# Designing a minibinder against a Desulfovibrio GAF domain-containing protein

The target is a GAF domain-containing protein from Desulfovibrio.

Target sequence: MAQDYFRALRDVALVVNSSLELKDVLHKITEQTAATMGCKASTIRLLDSTGRFLLPSAAFGLSATYMRKGPVEVKRSGMDSEVLSGKTIHLKDAAADGRFQYPDSAKAEGLVSVLSAPLTAGGKVIGLIRVYSATEREFSADEETFMQAAAAVSALAIENARLHEALRNNYELLAKHAYSVYED

Starting minibinder: MIEVYLKLNGKKYKFKADSPADLIIALFKFAYKYVKKNKLSKKEKKDVYDKVYLIAKHIYKNSR

A model of the two together, with the target as the first chain:
């Protein structure tokens, strides 16, 4: 059992270091995380620039109807607020717990237990990863460790992609400027 | 405080943490940075992560 989680974490890390585009990487991570945890679904959500909303960055195993349920707002979700403070949170029954923002949508989608871990990069929480079980269940310490480690590696990949995009944009601007000066 | 060593390309890297979970997380975070910094090939990436995987299994086995 524990051996499978660390092998799965190795596989997640290999995907993160692949040549795939970031969106495809995050999608594969949600798919692998759901499969590894024996869960119906998984999502990765990133904070917007205001820190008020969690925007969907990747999802696996959730319907389009569920994904369109409404904006995920930090202040309206006790669970998300706790995760964004740096905690790994388990809800045994998301529809009944009171900390879940869209309990009726969770029930309609057949989502029962959830486990969520923060995505932390540079000492700052930038989002979260979540798994959704179709049945009521507990999550072992090893499963929580897997989620936390997968989250940590995913967060580094996201920050690296953001840095690489910022550096590329800077380089293109400098190259345009140098070319213009040379022609003049 | 728990500690382990990871040997890569003849160099030893030391990792310390207060819990097995934190130690495993530190190992995988380091491996990601190491692979990116050294621009390792697909095979070399796999070799690094295989080593990290084996250490993570050892940490778990000895902590439970």
């Amino acid at each position: 059992m524990a051996q499978d989680y660390f092998r799965a974490l190795r596989d997640v890390a290999l995907v993160v270091n692949s040549s795939l585009e970031l969106k495809d990487v995050l999608h594969k991570i949600t798919e692998q995380t759901a499969a590894t945890m024996g869960c119906k679904a998984s999502t990765i959500r990133l904070l917007d620039s205001t820190g008020r909303f969690l925007l969907p960055s990747a999802a696996f195993g959730l319907s389009a109807t569920y994904m369109r349920k409404g904006p995920v707002e930090v202040k309206r979700s006790g669970m998300d607020s706790e995760v964004l403070s740096g905690k790994t949170i388990h809800l045994k029954d998301a529809a009944a717990d009171g900390r879940f923002q869209y309990p009726d949508s969770a029930k309609a989608e057949g989502l029962v237990s959830v486990l969520s871990a923060p995505l932390t990069a540079g000492g700052k929480v930038i989002g979260l990863i979540r798994v959704y079980s179709a049945t009521e269940r507990e999550f072992s310490a090893d499963e929580e460790t897997f989620m936390q480690a997968a989250a940590a590696v995913s967060a580094l990949a996201i920050e690296n992609a953001r840095l690489h995009e910022a550096l590329r944009n800077n380089y293109e601007l400098l190259a345009k400027h140098a070319y213009s000066v040379y022609e003049d | 405080m728990i500690e382990v060593y990871l040997k890569l390309n003849g160099k030893k890297y030391k990792f310390k943490a207060d819990s097995p979970a934190d130690l495993i997380i530190a190992l995988f975070k380091f491996a990601y940075k190491y692979v990116k910094k050294n621009k390792l090939s697909k095979k070399e990436k796999k070799d690094v992560y295989d080593k990290v995987y084996l250490i993570a299994k050892h940490i778990y086995k000895n902590s439970r």

Every structure and binding outcome here comes from computation, and none has been measured.

## Design 1: Y49D and K57R

Problem: What do Y49D and K57R, both in the binder's second helix, do to the starting design?

Solution: The pair is expected to hurt. It trades an aromatic ring for a short acid and one positive side chain for another. Neither version has a reliable placement on the target, so contacts cannot explain the result. The starting sequence remains the working design.

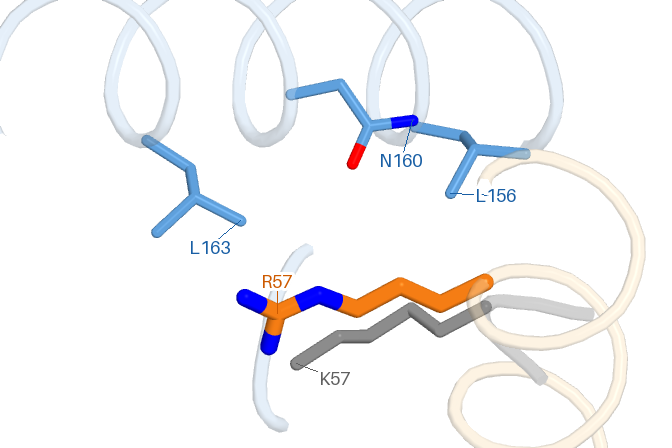
K57R near target L156, N160 and L163, with the old binder laid onto the new pose (old side chain gray, new one orange, target residues blue). In every panel, a dashed line is a polar contact in that particular model; the text goes by what most predictions agree on, which may be fewer bonds.

## Design 2: K46E

Problem: How does reversing a charge in the second helix with K46E affect the design?

Solution: K46E is computed to be favorable. The binder now adopts a credible pose, with E46 resting against target L14. Target R10 is nearby, so an acid may suit this neighborhood better than a lysine, although no salt bridge from E46 appears. K46E enters the working design.

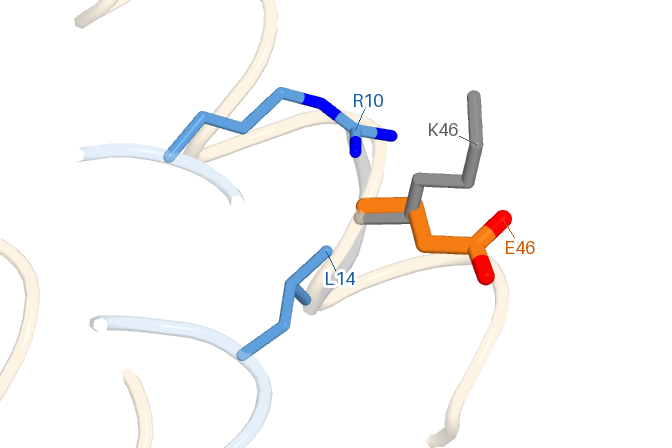
K46E with target R10 and L14.

## Design 3: I25Y

Problem: What happens when I25Y puts an aromatic ring in the first helix?

Solution: This substitution is expected to hurt badly. Binder I25 sits against target Q148 and A149, and with tyrosine the binding pose becomes uncertain. A compact hydrophobic side chain can lie close to an alanine on a helix, whereas the longer ring probably lacks room. I25 stays.

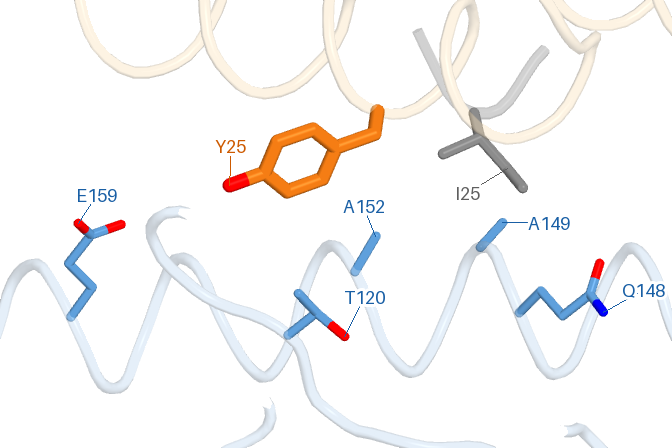
I25Y with target T120, Q148, A149, A152 and E159.

## Design 4: Y32W

Problem: How does the first helix respond to Y32W?

Solution: The change is computed to be strongly unfavorable. Binder Y32 bridges target helices, touching V16 and N17 on one side and L156 and A157 on the other. With tryptophan, no dependable pose remains, which suggests that this space fits a single ring better than a fused pair. Y32 is retained.

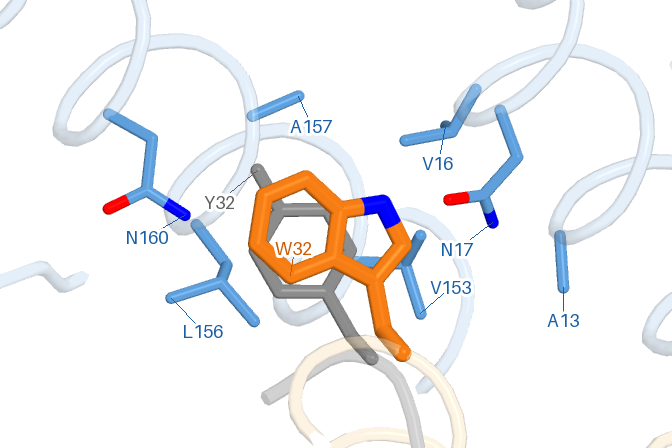
Y32W with target A13, V16, N17, V153, L156, A157 and N160.

## Design 5: N9F, K45I and Y49F

Problem: What comes of combining N9F in a loop with K45I and Y49F in the second helix?

Solution: Together they are expected to hurt. Binder N9 has no lasting target contact, but K45 hydrogen-bonds to the backbone of target N17, and Y49 hydrogen-bonds to N17 while touching A13 and L14. Isoleucine and phenylalanine side chains cannot make those bonds, which may be why the pose becomes doubtful. No single change can be blamed, and none is kept.

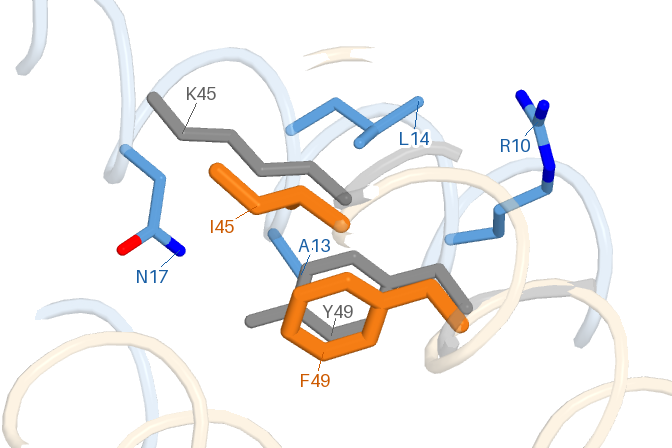
Y49F and K45I with target R10, A13, L14 and N17.

## Design 6: Y32W, K45L and Y49E

Problem: How does Y32W fare alongside K45L and Y49E?

Solution: The combination is computed to be highly unfavorable, and it leaves the binder without a trustworthy pose. All three original binder residues contact target N17. Y32W was damaging alone and could account for the result, so we learn little about the other two. The working design is unchanged.

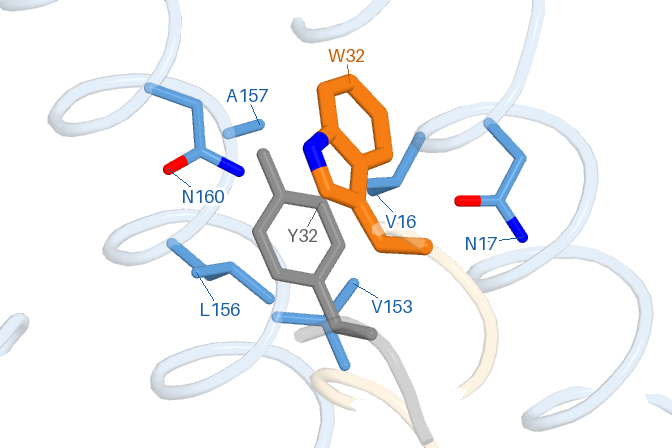
Y32W with target V16, N17, V153, L156, A157 and N160.

## Design 7: I24V

Problem: What is the effect of I24V, which shortens a first-helix side chain by one carbon?

Solution: I24V is expected to help. Valine touches target F6 and T145 just as isoleucine did. Elsewhere, binder K45 no longer leans on target N17, nor binder Y60 on target D142. The smaller side chain may fit more comfortably, but the contacts do not explain the gain. V24 is carried forward.

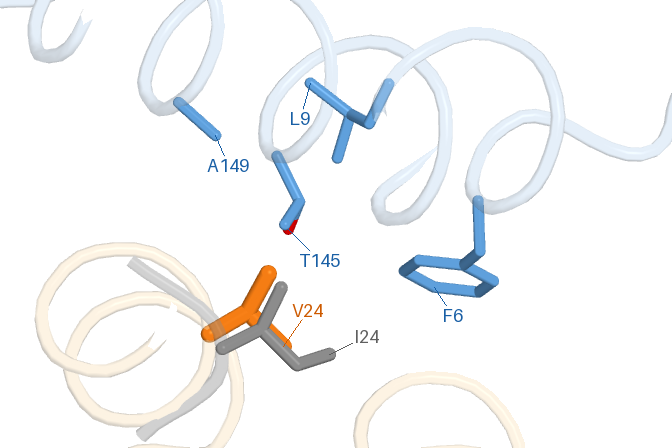
I24V with target F6, L9, T145 and A149.

## Design 8: Y49D and Y53L

Problem: What follows when Y49D and Y53L replace neighboring tyrosines on the second helix?

Solution: These substitutions are expected to hurt severely. Binder Y49 covers target A13 and L14 and hydrogen-bonds to N17, while Y53 lies against target D4, F6 and R7 and hydrogen-bonds to D4. The variant cannot be placed reliably, plausibly because it gives up both broad rings and their hydroxyls at once. Both tyrosines stay.

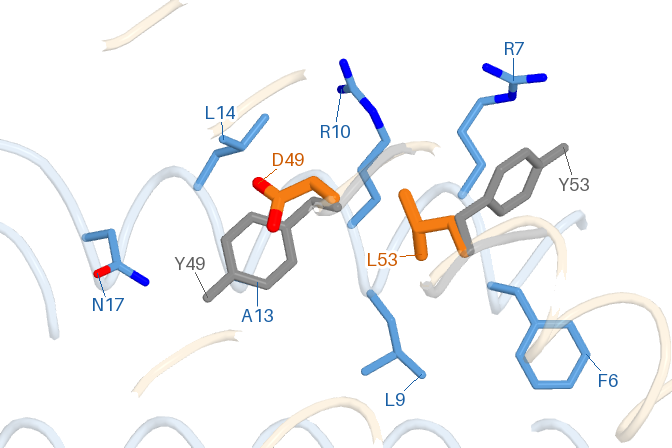
Y53L and Y49D with target F6, R7, L9, R10, A13, L14 and N17, with the variant laid onto the earlier design's pose.

## Design 9: Y49F

Problem: What does Y49F do on its own?

Solution: Removing just the hydroxyl is computed to be unfavorable. The ring still touches target A13 and L14, but the hydrogen bond to N17 is gone. Binder Y60 regains contact with target D142, while binder F28 and K57 lose touch with target A13 and F6, respectively. The hydroxyl seems to help hold the helix in position, and Y49 remains.

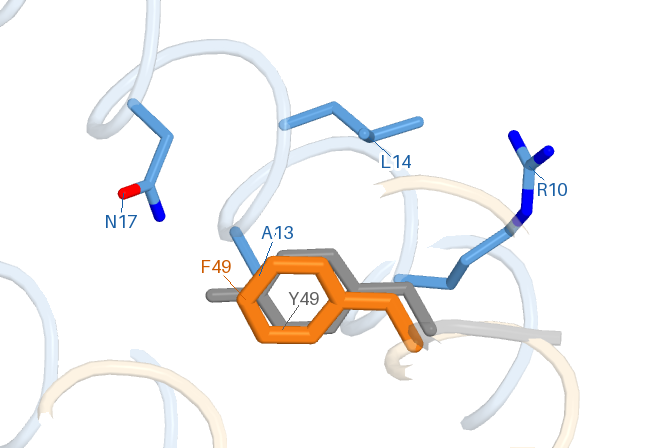
Y49F with target R10, A13, L14 and N17.

## Design 10: V4A, K29E and V35S

Problem: How do V4A in the first strand and K29E and V35S in the first helix work together?

Solution: The set is expected to help. Binder position 4 has no persistent target contact in either form, and E29 touches target A152 and L156 as K29 did. S35 turns a simple contact with target N17 into a hydrogen bond. Binder K36 also gains a hydrogen bond to N17, and K45 settles against it again. Better pairing with this polar residue is a plausible cause, though no substitution is isolated. All three join the working design.

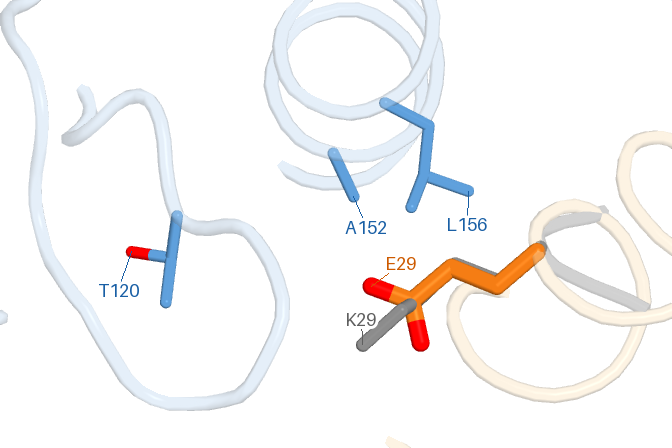
K29E with target T120, A152 and L156.

## Design 11: D18K, A21T and Y49F

Problem: What results from D18K in a loop, A21T in the first helix and Y49F in the second?

Solution: This trio is computed to be very unfavorable, and the pose is no longer credible. Binder D18 had no stable target contact, A21 touched target T145, and Y49 hydrogen-bonded to target N17. Losing that hydroxyl probably contributes, but Y49F alone was milder, so the other changes or the updated background may matter too. None is adopted.

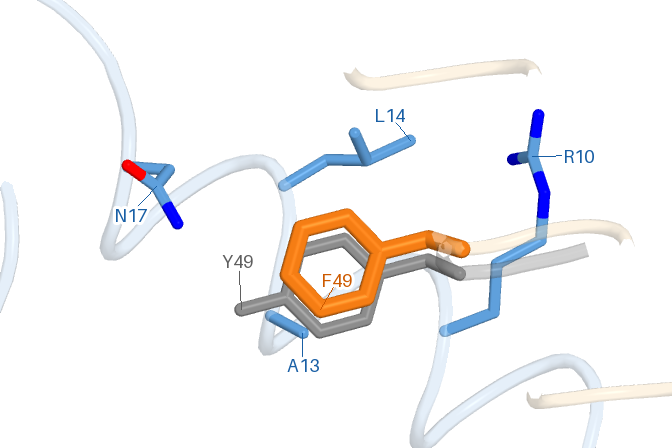
Y49F with target R10, A13, L14 and N17.

## Design 12: A21T and K42D

Problem: What happens when A21T is paired with K42D in the second helix?

Solution: This pairing is computed to be favorable. Where alanine only touched target T145, binder T21 also hydrogen-bonds to it and reaches Q148. Position 42 forms no lasting contact either way. Elsewhere, binder I25 extends to target A152, Y49 lies against target N17, and K61 forms a salt bridge with target D142. A small hydroxyl-bearing side chain seems well matched to this polar patch, although K42D may share the credit. Both are kept.

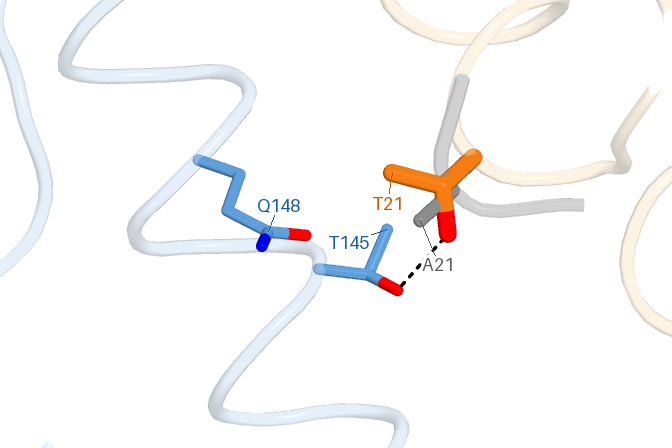
A21T with target T145 and Q148.

## Design 13: F28Y and Y49K

Problem: What do F28Y in the first helix and Y49K in the second do together?

Solution: They are expected to hurt considerably, with no convincing pose left. Binder F28 nestles against target L9, R10 and A13, where an added hydroxyl may be hard to accommodate. Lysine at 49 removes the ring that covered target A13 and L14 and brings positive charge near R10. Either could be responsible, and neither is retained.

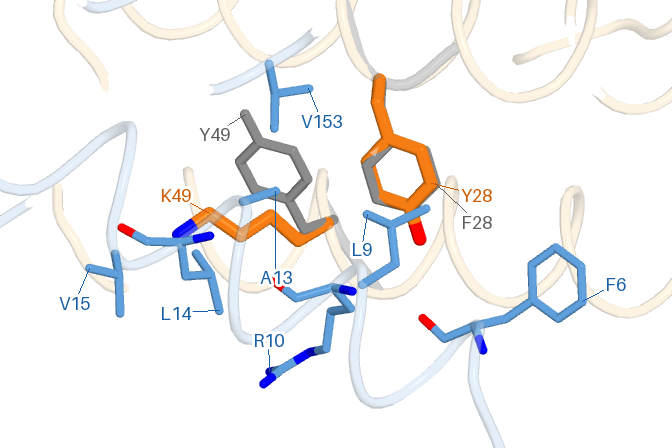
F28Y and Y49K with target F6, L9, R10, A13, L14, V15 and V153, with the variant laid onto the earlier design's pose.

## Design 14: L23I

Problem: How does L23I, a change of branching in the first helix, affect the design?

Solution: It is expected to help. Neither side chain makes steady contact with the target, so the interface offers no explanation. A change in the binder's internal packing is one possibility. I23 goes into the working design.

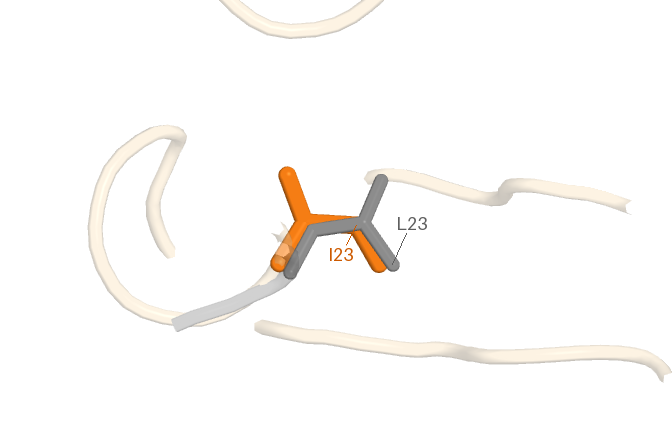
L23I, with no target residue close enough to be drawn.

## Design 15: K45T

Problem: What does K45T do in the second helix?

Solution: The substitution is computed to be about neutral. Threonine still touches target N17 but loses the lysine's hydrogen bond to its backbone. Meanwhile, binder K36 comes to rest against N17, and binder E46 forms a salt bridge with target R10. These gains may offset the loss. K45 stays.

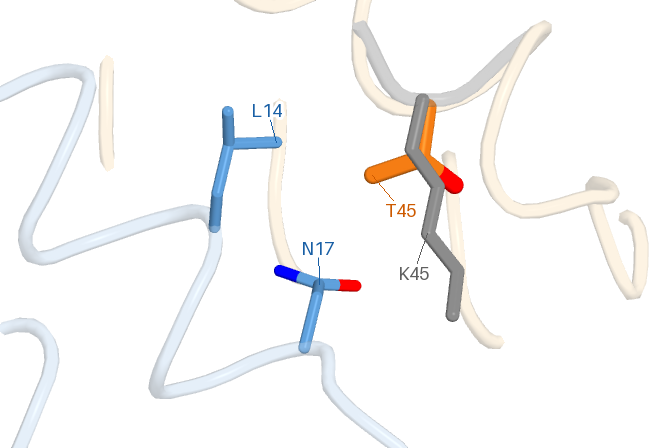
K45T with target L14 and N17.

## Design 16: R64Q

Problem: How does R64Q at the binder's C-terminus play out?

Solution: R64Q is expected to make little difference. Arginine forms a salt bridge with target D142, whereas glutamine has no sustained contact. Binder Y53 gains a hydrogen bond to target R7, and binder E29 slips away from target A152. A salt bridge from a flexible chain end may simply be worth little. The working design keeps R64.

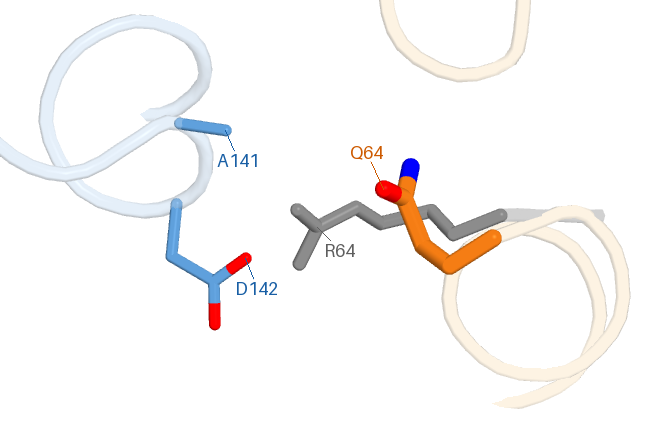
R64Q with target A141 and D142.

## The final design

The best design is design 14, which carries V4A, A21T, L23I, I24V, K29E, V35S, K42D and K46E. It is computed to be far more favorable than the start, with a confidently predicted interface.

Final sequence: MIEAYLKLNGKKYKFKADSPTDIVIALFEFAYKYSKKNKLSDKEKEDVYDKVYLIAKHIYKNSR

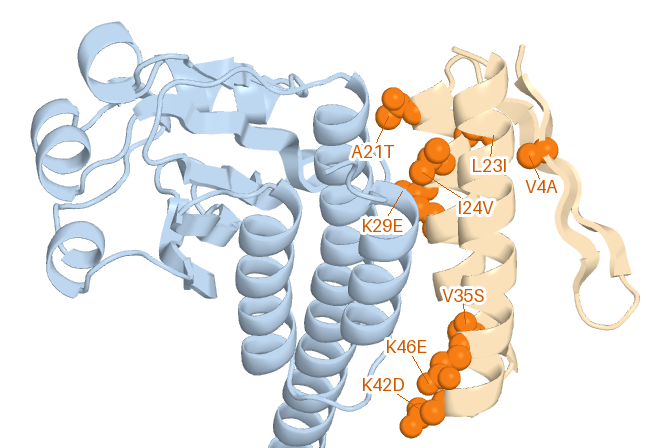
The final complex, with the target pale blue, the binder pale orange and side chains that differ from the start as orange spheres.

## What this target wants from a binder

The predictions favor two helices with closely fitted hydrophobic side chains. On the binder's first helix, that means valine at 24 against target F6 and T145, isoleucine at 25 against Q148, A149 and A152, phenylalanine at 28 against L9, R10 and A13, and tyrosine at 32 between V16 and L156. On the second, Y49 covers target A13 and L14, while Y53 and Y60 gather around target F6.

Polar partners complete the modelled interface. Target N17 hydrogen-bonds with binder S35, K36, K45 and Y49, and target T145 with binder T21 and Y60. An acid is favored at binder position 46, near target R10, which pairs with binder D50. Binder K57 and R64 meet target D4 and D142, although the bonds made by R64 and K45 appear dispensable.

The predictions argue against larger rings at binder positions 25 and 32 and against removing the hydroxyl of Y49. Charged residues at 49, F28Y and Y53L also call for caution, though they appeared only in combinations.